Mutating a minibinder against a hemerythrin-like protein

The target is a hemerythrin-like domain-containing protein.

Target sequence: MGHGGDVIAELTTDHGEVEEMFGEIEALPSGDPRRKECVDKVTIELVRHSVAEEAYLYPAVREHVPDGDAIADRELEDHAEAERTLKALERCEADDPDFDLLITQLMTEIRAHIRDEEENLFPRLRASCSAEALNSLGDKVRTAKKTAPTRPHPAAPDTPPANKLLAPGMGLVDRMRDALSGRGKDD

Starting binder: LKDVLSEEEWKKVKKIIEDWLEAQLNIAFLRYRGDDKGLKKRLREIRGILEEALEEIIKYVEENQ

Computed backbone of the complex, before any changes:
Amino acid sequence: MGHGGDVIAELTTDHGEVEEMFGEIEALPSGDPRRKECVDKVTIELVRHSVAEEAYLYPAVREHVPDGDAIADRELEDHAEAERTLKALERCEADDPDFDLLITQLMTEIRAHIRDEEENLFPRLRASCSAEALNSLGDKVRTAKKTAPTRPHPAAPDTPPANKLLAPGMGLVDRMRDALSGRGKDD
Amino acid sequence: LKDVLSEEEWKKVKKIIEDWLEAQLNIAFLRYRGDDKGLKKRLREIRGILEEALEEIIKYVEENQ
């Protein structure tokens, strides 16, 4: 679902939604299998968000922001770190002794990444880009989120491994198949 | 001919592929900056996924002739 506004508004809204999901996980008791279900849901949203940032946000930062290469490189390293943590969580059940440690690690990594984007990256991007460029980036980011996987793996609620969700290019064939097979059958 | 896919359906299919490819190429050049070997491997993967997606179009056309 798209949000609207320029790229900064769009991604800030995504950040709020991720934080809400983290709150839901924190509200569940340790060992509750619903914590794993919530982690799988936030994984999907983090992947969609990260794909959009890598496709459009960070290239724009390299192009337009002074020291943009260093900023983009740091944010990419944050994504790689989070991806490793998500892959480790994939292998854990909610009652695994490592599960709570990995969730805490993920939340710490993501909250720090979000803070850096909102407090450092976004103000620099706004200072370097016209309102029109920011709006155009917002449209591209919304589109890129739609190119991510559009449906759960056939084995939901035993959701697919995180590395399948993080694999680049996932979903094109499925979206094509849906577009061709389901056309014109709305009620 | 026009019963196979409408003008709007072709436009939708084309846009799906275009948007996906643009995003994948942007990410590939970003992630594999300075890594020619990794970039070549990723571009071959992108090609394979596109070939599979195009096969869905081909199957649809064949089924609706």
């Amino acid at each position: 679902m798209g949000h609207g506004g320029d790229v900064i508004a769009e991604l800030t809204t995504d950040h709020g939604e991720v934080e809400e999901m983290f709150g839901e996980i924190e509200a569940l008791p340790s060992g509750d299998p619903r914590r794993k279900e919530c982690v799988d849901k936030v994984t999907i949203e983090l992947v969609r968000h990260s794909v959009a940032e890598e496709a459009y946000l960070y290239p724009a930062v390299r192009e337009h922001v002074p020291d943009g290469d260093a900023i983009a490189d740091r944010e990419l390293e944050d994504h790689a770190e989070a991806e490793r943590t998500l892959k480790a969580l994939e292998r854990c059940e909610a009652d695994d002794p490592d599960f709570d440690l990995l969730i805490t690690q993920l939340m710490t990594e993501i909250r720090a990444h979000i803070r850096d984007e909102e407090e450092n990256l976004f103000p620099r991007l706004r200072a370097s880009c016209s309102a029109e460029a920011l709006n155009s980036l917002g449209d591209k980011v919304r589109t890129a989120k739609k190119t991510a996987p559009t449906r759960p793996h056939p084995a939901a609620p035993d959701t697919p491994p995180a590395n399948k969700l993080l694999a680049p290019g996932m979903g094109l064939v499925d979206r094509m198949r849906d577009a061709l097979s389901g056309r014109g059958k709305d009620d | 001919l026009k019963d196979v896919l409408s003008e709007e359906e072709w436009k939708k299919v084309k846009k799906i592929i275009e948007d996906w490819l643009e995003a994948q190429l942007n990410i590939a050049f970003l992630r594999y900056r300075g890594d020619d070997k990794g970039l070549k491997k990723r571009l071959r993967e992108i090609r394979g996924i596109l070939e599979e997606a195009l096969e869905e179009i081909i199957k649809y056309v064949e089924e609706n002739q």

All structures and binding effects described here are computed predictions, not measurements.

1. Binder Glu9 forms a salt bridge with target Arg183, and binder Ile57 rests on target Met176. Would the variant with Glu9 to Asp and Ile57 to Tyr bind more weakly than the starting design, or more strongly? More weakly, the prediction says, so the start remains the running best. No reliable bound arrangement emerges, leaving no contacts to explain the loss.

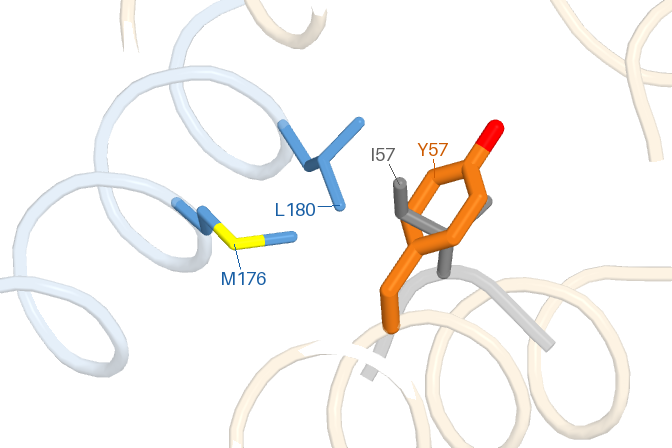
Ile57 to Tyr near target Met176 and Leu180, with the old side chain gray, the new one orange and target residues blue. Throughout, dashed lines are the polar contacts of just the one model drawn; the text goes by what most predictions agree on, which may be fewer bonds.

2. Binder Leu30 lies against target Glu54, Tyr58, Pro59, Arg62 and Leu76, while binder Gln65 has no lasting contact. What happens to binding with Leu30 to Asp and Gln65 to Arg? It is predicted to improve, and both mutations are kept. Asp30 leaves the interface, and Arg65 grazes target Leu180. The binder shifts, bringing its Glu9 and Val13 onto Leu180 and hydrogen bonding its Trp20 to the backbone of target Pro168. This new seating may outweigh the lost contacts.

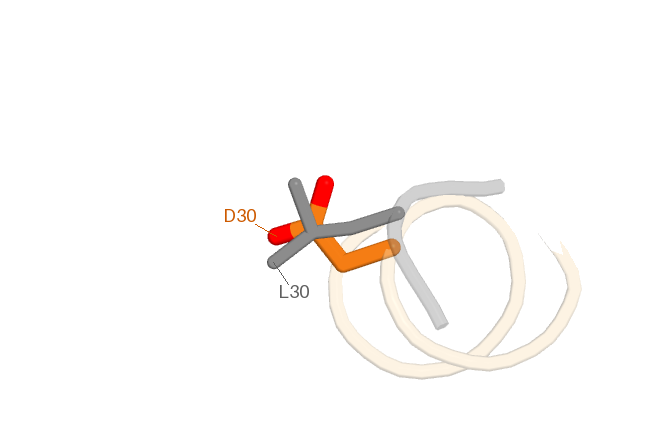
Leu30 to Asp, with the old binder overlaid on the new pose and no target residue near enough to draw.

3. Binder Ala23 just reaches target Thr147, and binder Tyr60 leans on target Arg177 and Leu180. Would Ala23 to Val and Tyr60 to Trp make the binder better? Probably, yes; the predicted gain is large, and both carry forward. Val23 sits against target Lys146 and Thr147, Trp60 keeps the tyrosine's partners, and binder Ile57 reaches Leu180. Either larger side chain may bury more nonpolar surface.

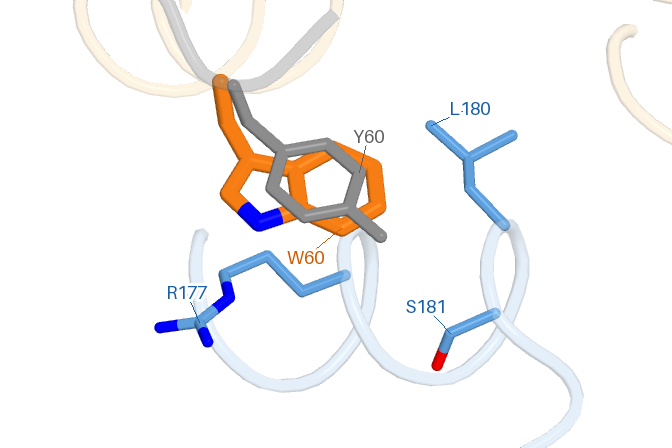
Tyr60 to Trp beside target Arg177, Leu180 and Ser181.

4. In the binder's second helix, Ile49 brushes target Leu165 and Gly169, and Leu50 brushes target Leu172. If built, would the variant with Ile49 to Gln and Leu50 to Met beat the running best? Probably not; it is predicted to fall far short. Gln49 holds no lasting contact, Met50 only grazes Leu172, and binder Lys12 and Arg65 lose contacts with target Ala179 and Leu180. Neither mutation can be blamed alone.

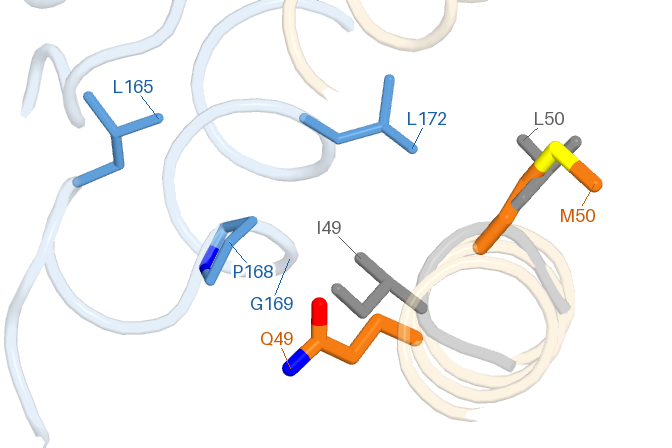
Ile49 to Gln and Leu50 to Met near target Leu165, Pro168, Gly169 and Leu172.

5. Binder Asp3 sits in a loop off the interface, and binder Ile49 skims target Leu165 and Gly169. Would the variant with Asp3 to Glu and Ile49 to Gln bind more weakly or more strongly? More weakly, by prediction. Glu3 stays free and Gln49 meets target Pro168, but the binder shifts. Its Trp20 loses packing against Pro168 and its Val23 leaves target Lys146, which may cost more than the new contacts repay.

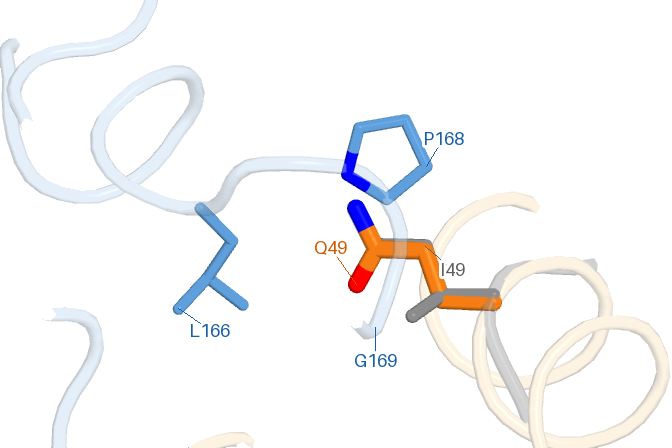
Ile49 to Gln near target Leu166, Pro168 and Gly169, with the old binder overlaid on the new pose.

6. Binder Ile27 touches target Thr143, while binder Phe29 and Ile58 have no stable target partners. What happens with Ile27 to Glu, Phe29 to Lys and Ile58 to Lys? Predicted binding improves, and all three stay. Glu27 still touches Thr143, the lysines remain free, and binder Leu54 gains target Met176 as some other contacts go. Charged side chains may suit these positions if they face water, but the contacts offer no clear explanation.

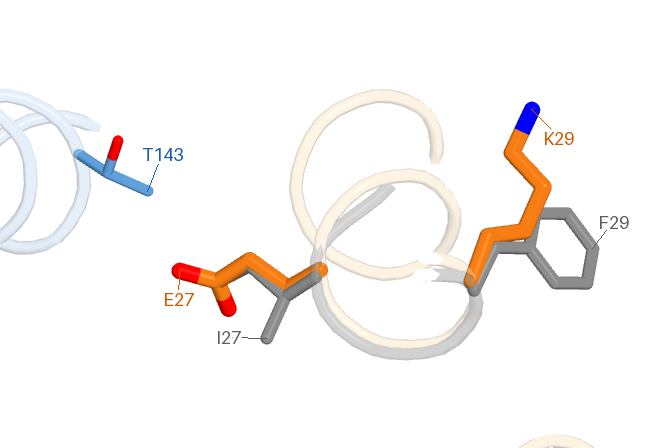
Ile27 to Glu and Phe29 to Lys, shown with target Thr143.

7. Binder Glu27 rests on target Thr143, and binder Ile49 grazes target Gly169. Would Glu27 to Ile and Ile49 to Gln make the binder better? Probably not; the model looks worse. Gln49 brushes target Pro168, Ile27 settles on target Glu54 and Ala55, and binder Val23 leaves target Lys146 and Thr147. The isoleucine may draw the first helix toward a less useful patch.

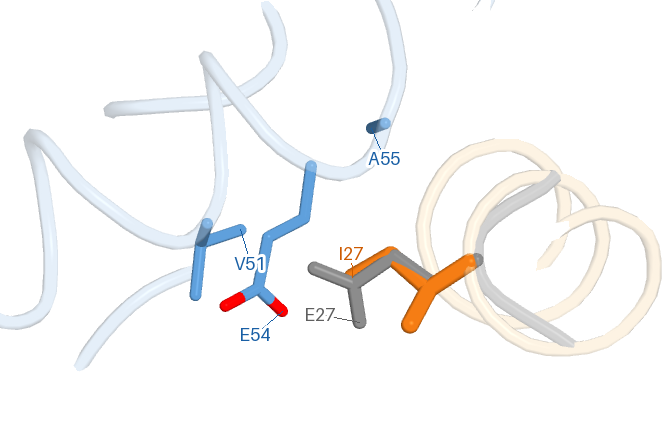
Glu27 to Ile near target Val51, Glu54 and Ala55, with the old binder overlaid on the new pose.

8. Binder Ile17 and Glu56 contact target Met176 and Val173, respectively. Would a variant built with Ile17 to Ala and Glu56 to Lys beat the running best? Probably not; they are predicted to be about even, so neither mutation is kept. Ala17 only skims target Leu172 and Met176, while Lys56 retains Val173. Binder Ile57 also gains Val173, perhaps offsetting the smaller side chain at 17.

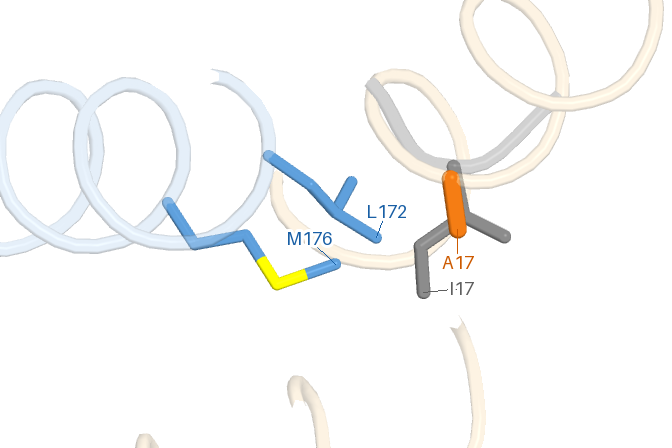
Ile17 to Ala beside target Leu172 and Met176.

9. Starting from those same contacts with target Met176 and Val173, would Ile17 to Pro and Glu56 to Lys give weaker binding or stronger? Weaker is the prediction. Both contacts survive, though binder Glu27 loses target Thr143. Only proline distinguishes this variant from the previous one, and it probably strains the first helix because it cannot donate a backbone hydrogen bond.

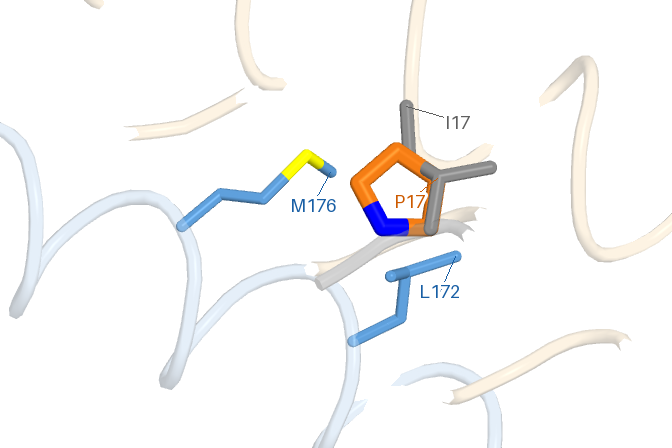
Ile17 to Pro beside target Leu172 and Met176.

10. Binder Gln24 lightly touches target Thr147 and Pro168, and binder Ile49 grazes target Gly169. What happens if we go with Gln24 to Met and Ile49 to Gln? Computed binding improves, and both join the running best. Met24 lies against Pro168, and Gln49 hydrogen bonds to the backbone of target Leu165. Gln49 lacks that bond in the earlier variants, so methionine's nonpolar fit against the proline ring may help position it.

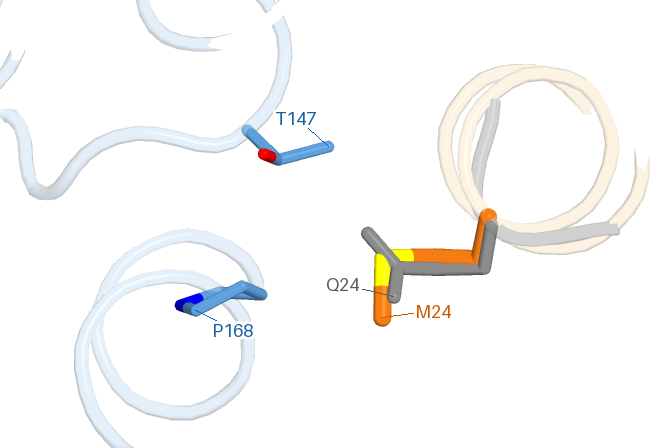
Gln24 to Met beside target Thr147 and Pro168.

11. Binder Leu50 brushes target Leu172, and binder Ala53 sits against it. Would Leu50 to Tyr and Ala53 to Ser make the binder better? Probably not; it is predicted to be worse. Tyr50 still only brushes Leu172, while Ser53 keeps that contact and hydrogen bonds to the backbone of target Gly169. The bond may not repay the cost of burying a hydroxyl.

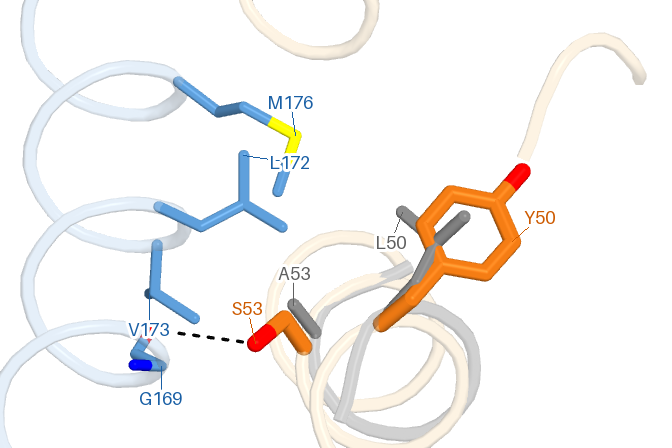
Ala53 to Ser and Leu50 to Tyr near target Gly169, Leu172, Val173 and Met176.

12. Binder Trp20 contacts target Thr147, Pro168 and Leu172 and bonds to Pro168's backbone, while binder Glu27 skims target Tyr56 and Thr143. If built, would the variant with Trp20 to Leu and Glu27 to Asp beat the running best? Probably not; its computed binding falls far short. Asp27 loses touch, and Leu20 contacts target Thr147, Leu172 and Arg175 but not Pro168. Losing tryptophan's broad ring and hydrogen bond is a likely cause.

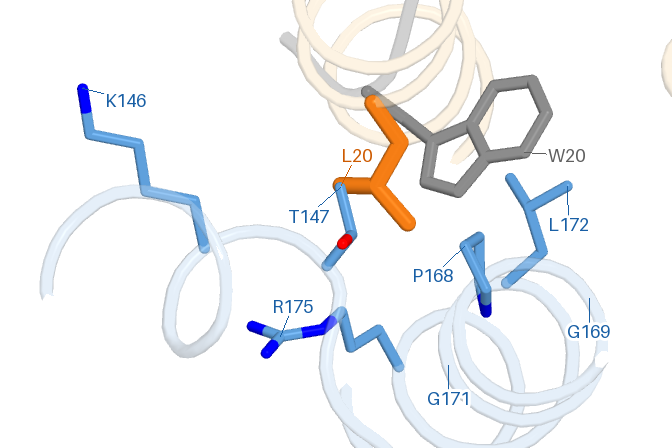
Trp20 to Leu among target Thr147, Pro168, Leu172, Arg175 and their neighbours.

13. Binder Val23 rests on target Lys146 and Thr147, and binder Ala53 on target Leu172. Would the variant with Val23 to Ile and Ala53 to Leu bind more weakly or more strongly? Far more weakly, as modelled. Ile23 keeps its partners and Leu53 adds target Gly169 and Val173, but binder Gln49 loses its hydrogen bond. Bulk at 53 may wedge the helices of binder and target apart.

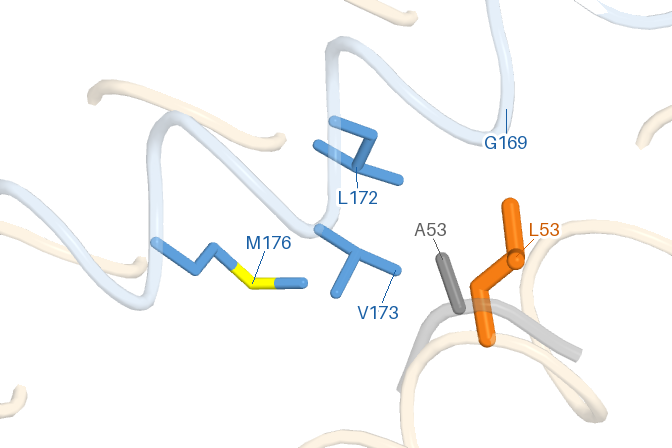
Ala53 to Leu near target Gly169, Leu172, Val173 and Met176.

14. Binder Glu9 and Val13 both touch target Leu180, and Val13 also meets target Met176. What happens with Glu9 to Met and Val13 to Phe? Binding is expected to weaken. Those contacts persist and Met9 adds target Ala179, but binder Leu5 loses Leu180 and binder Trp60 loses target Arg177. The phenyl ring may crowd its neighbours.

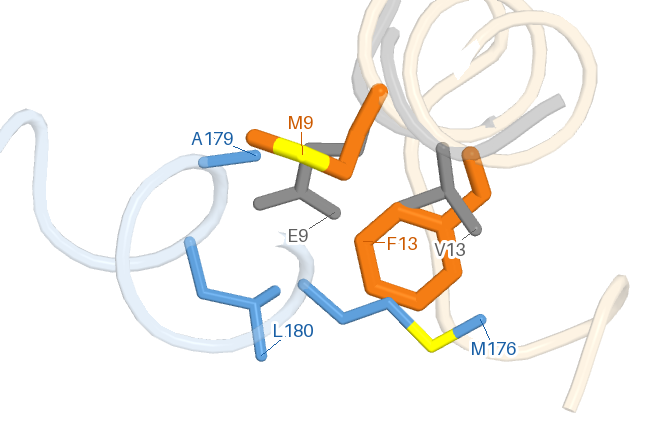
Val13 to Phe and Glu9 to Met near target Met176, Ala179 and Leu180.

15. Binder Glu9 lies on target Leu180, and binder Ile17 on target Met176. Would Glu9 to Arg and Ile17 to Tyr make the binder better? Probably not; the prediction is worse. Arg9 keeps Leu180, but Tyr17 gives up Met176 and merely grazes target Leu172. The ring may fit poorly, or the target's arginine-rich stretch may disfavor another positive charge.

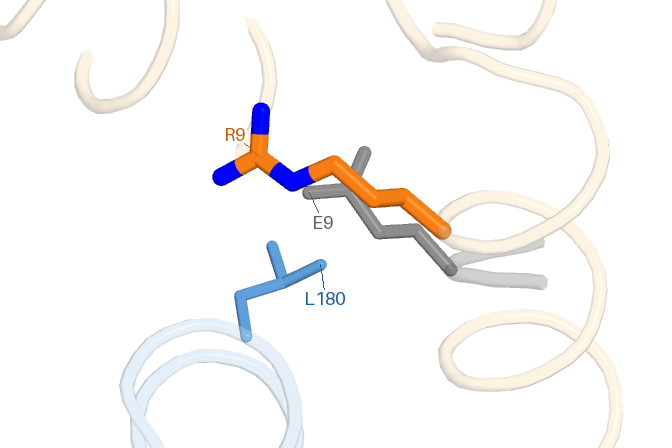
Glu9 to Arg beside target Leu180.

16. Binder Glu9 touches target Leu180, Ile16 touches target Arg175 and Met176, and Trp60 touches target Arg177 and Leu180. Would a variant built with Glu9 to Ile, Ile16 to Phe and Trp60 to Tyr beat the running best? Probably not; it trails far behind in the prediction. Ile9 retains Leu180, but Phe16 loses Met176 and Tyr60 loses Arg177. Binder Val13 and Ile57 also shed contacts, suggesting that the whole cluster loosens.

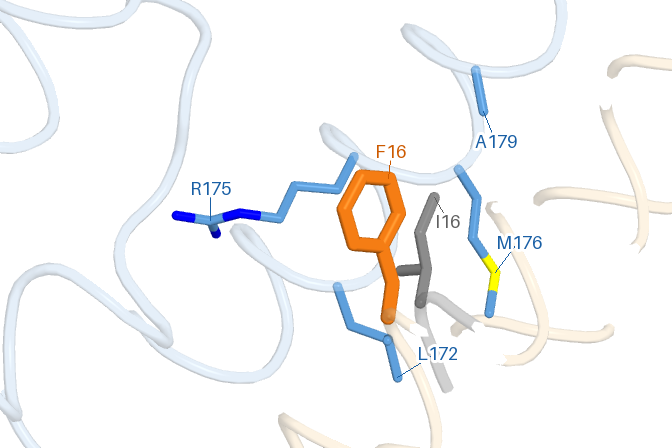
Ile16 to Phe near target Leu172, Arg175, Met176 and Ala179.

17. Binder Met24 rests on target Pro168, and binder Ala53 on target Leu172. Would Met24 to Ile and Ala53 to Phe give weaker binding or stronger? Much weaker, by prediction. Ile24 keeps Pro168 and Phe53 adds target Gly169 and Val173, while binder Gln49 again loses its hydrogen bond. The resemblance to Leu53 points to crowding.

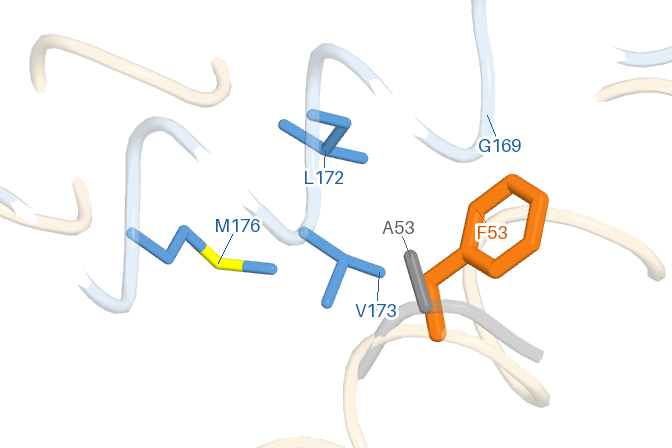
Ala53 to Phe near target Gly169, Leu172, Val173 and Met176.

The best design overall is variant 10, predicted to bind far better than the start, with a confidently modelled interface. It carries Val23, Met24, Glu27, Lys29, Asp30, Gln49, Lys58, Trp60 and Arg65.

Final binder: LKDVLSEEEWKKVKKIIEDWLEVMLNEAKDRYRGDDKGLKKRLREIRGQLEEALEEIKKWVEENR

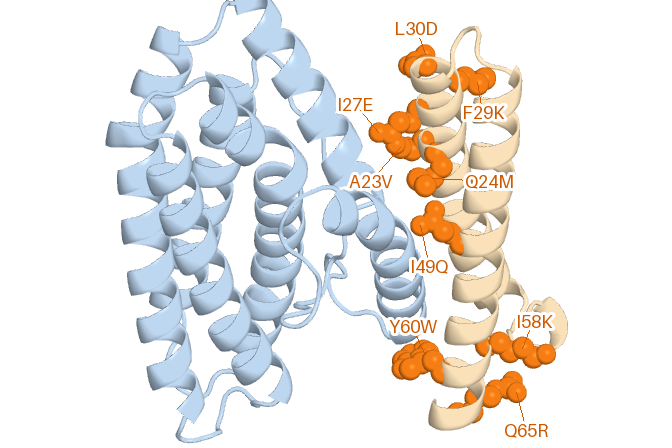
The final complex, with the target pale blue, the binder pale orange and side chains that differ from the start as orange spheres.

What does this target want from a binder? The predictions favor nonpolar packing along the target's helical stretch from Leu165 to Leu180, though mutations made together leave individual roles inferred. On the binder's first helix, that means aliphatic side chains at 13, 16 and 17 around target Met176, tryptophan at 20 and methionine at 24 against target Pro168, and valine at 23 against target Lys146 and Thr147. On the second, it means glutamine at 49 where it can bond to target Leu165, a small alanine at 53 against target Leu172, and Leu54, Ile57 and Trp60 over target Met176, Arg177 and Leu180. Charged residues appear to suit binder positions 27, 29, 30 and 58. The predictions disfavor variants with bulk or a hydroxyl at 53, aromatic rings at 13, 16 or 17, proline at 17, or leucine in place of Trp20.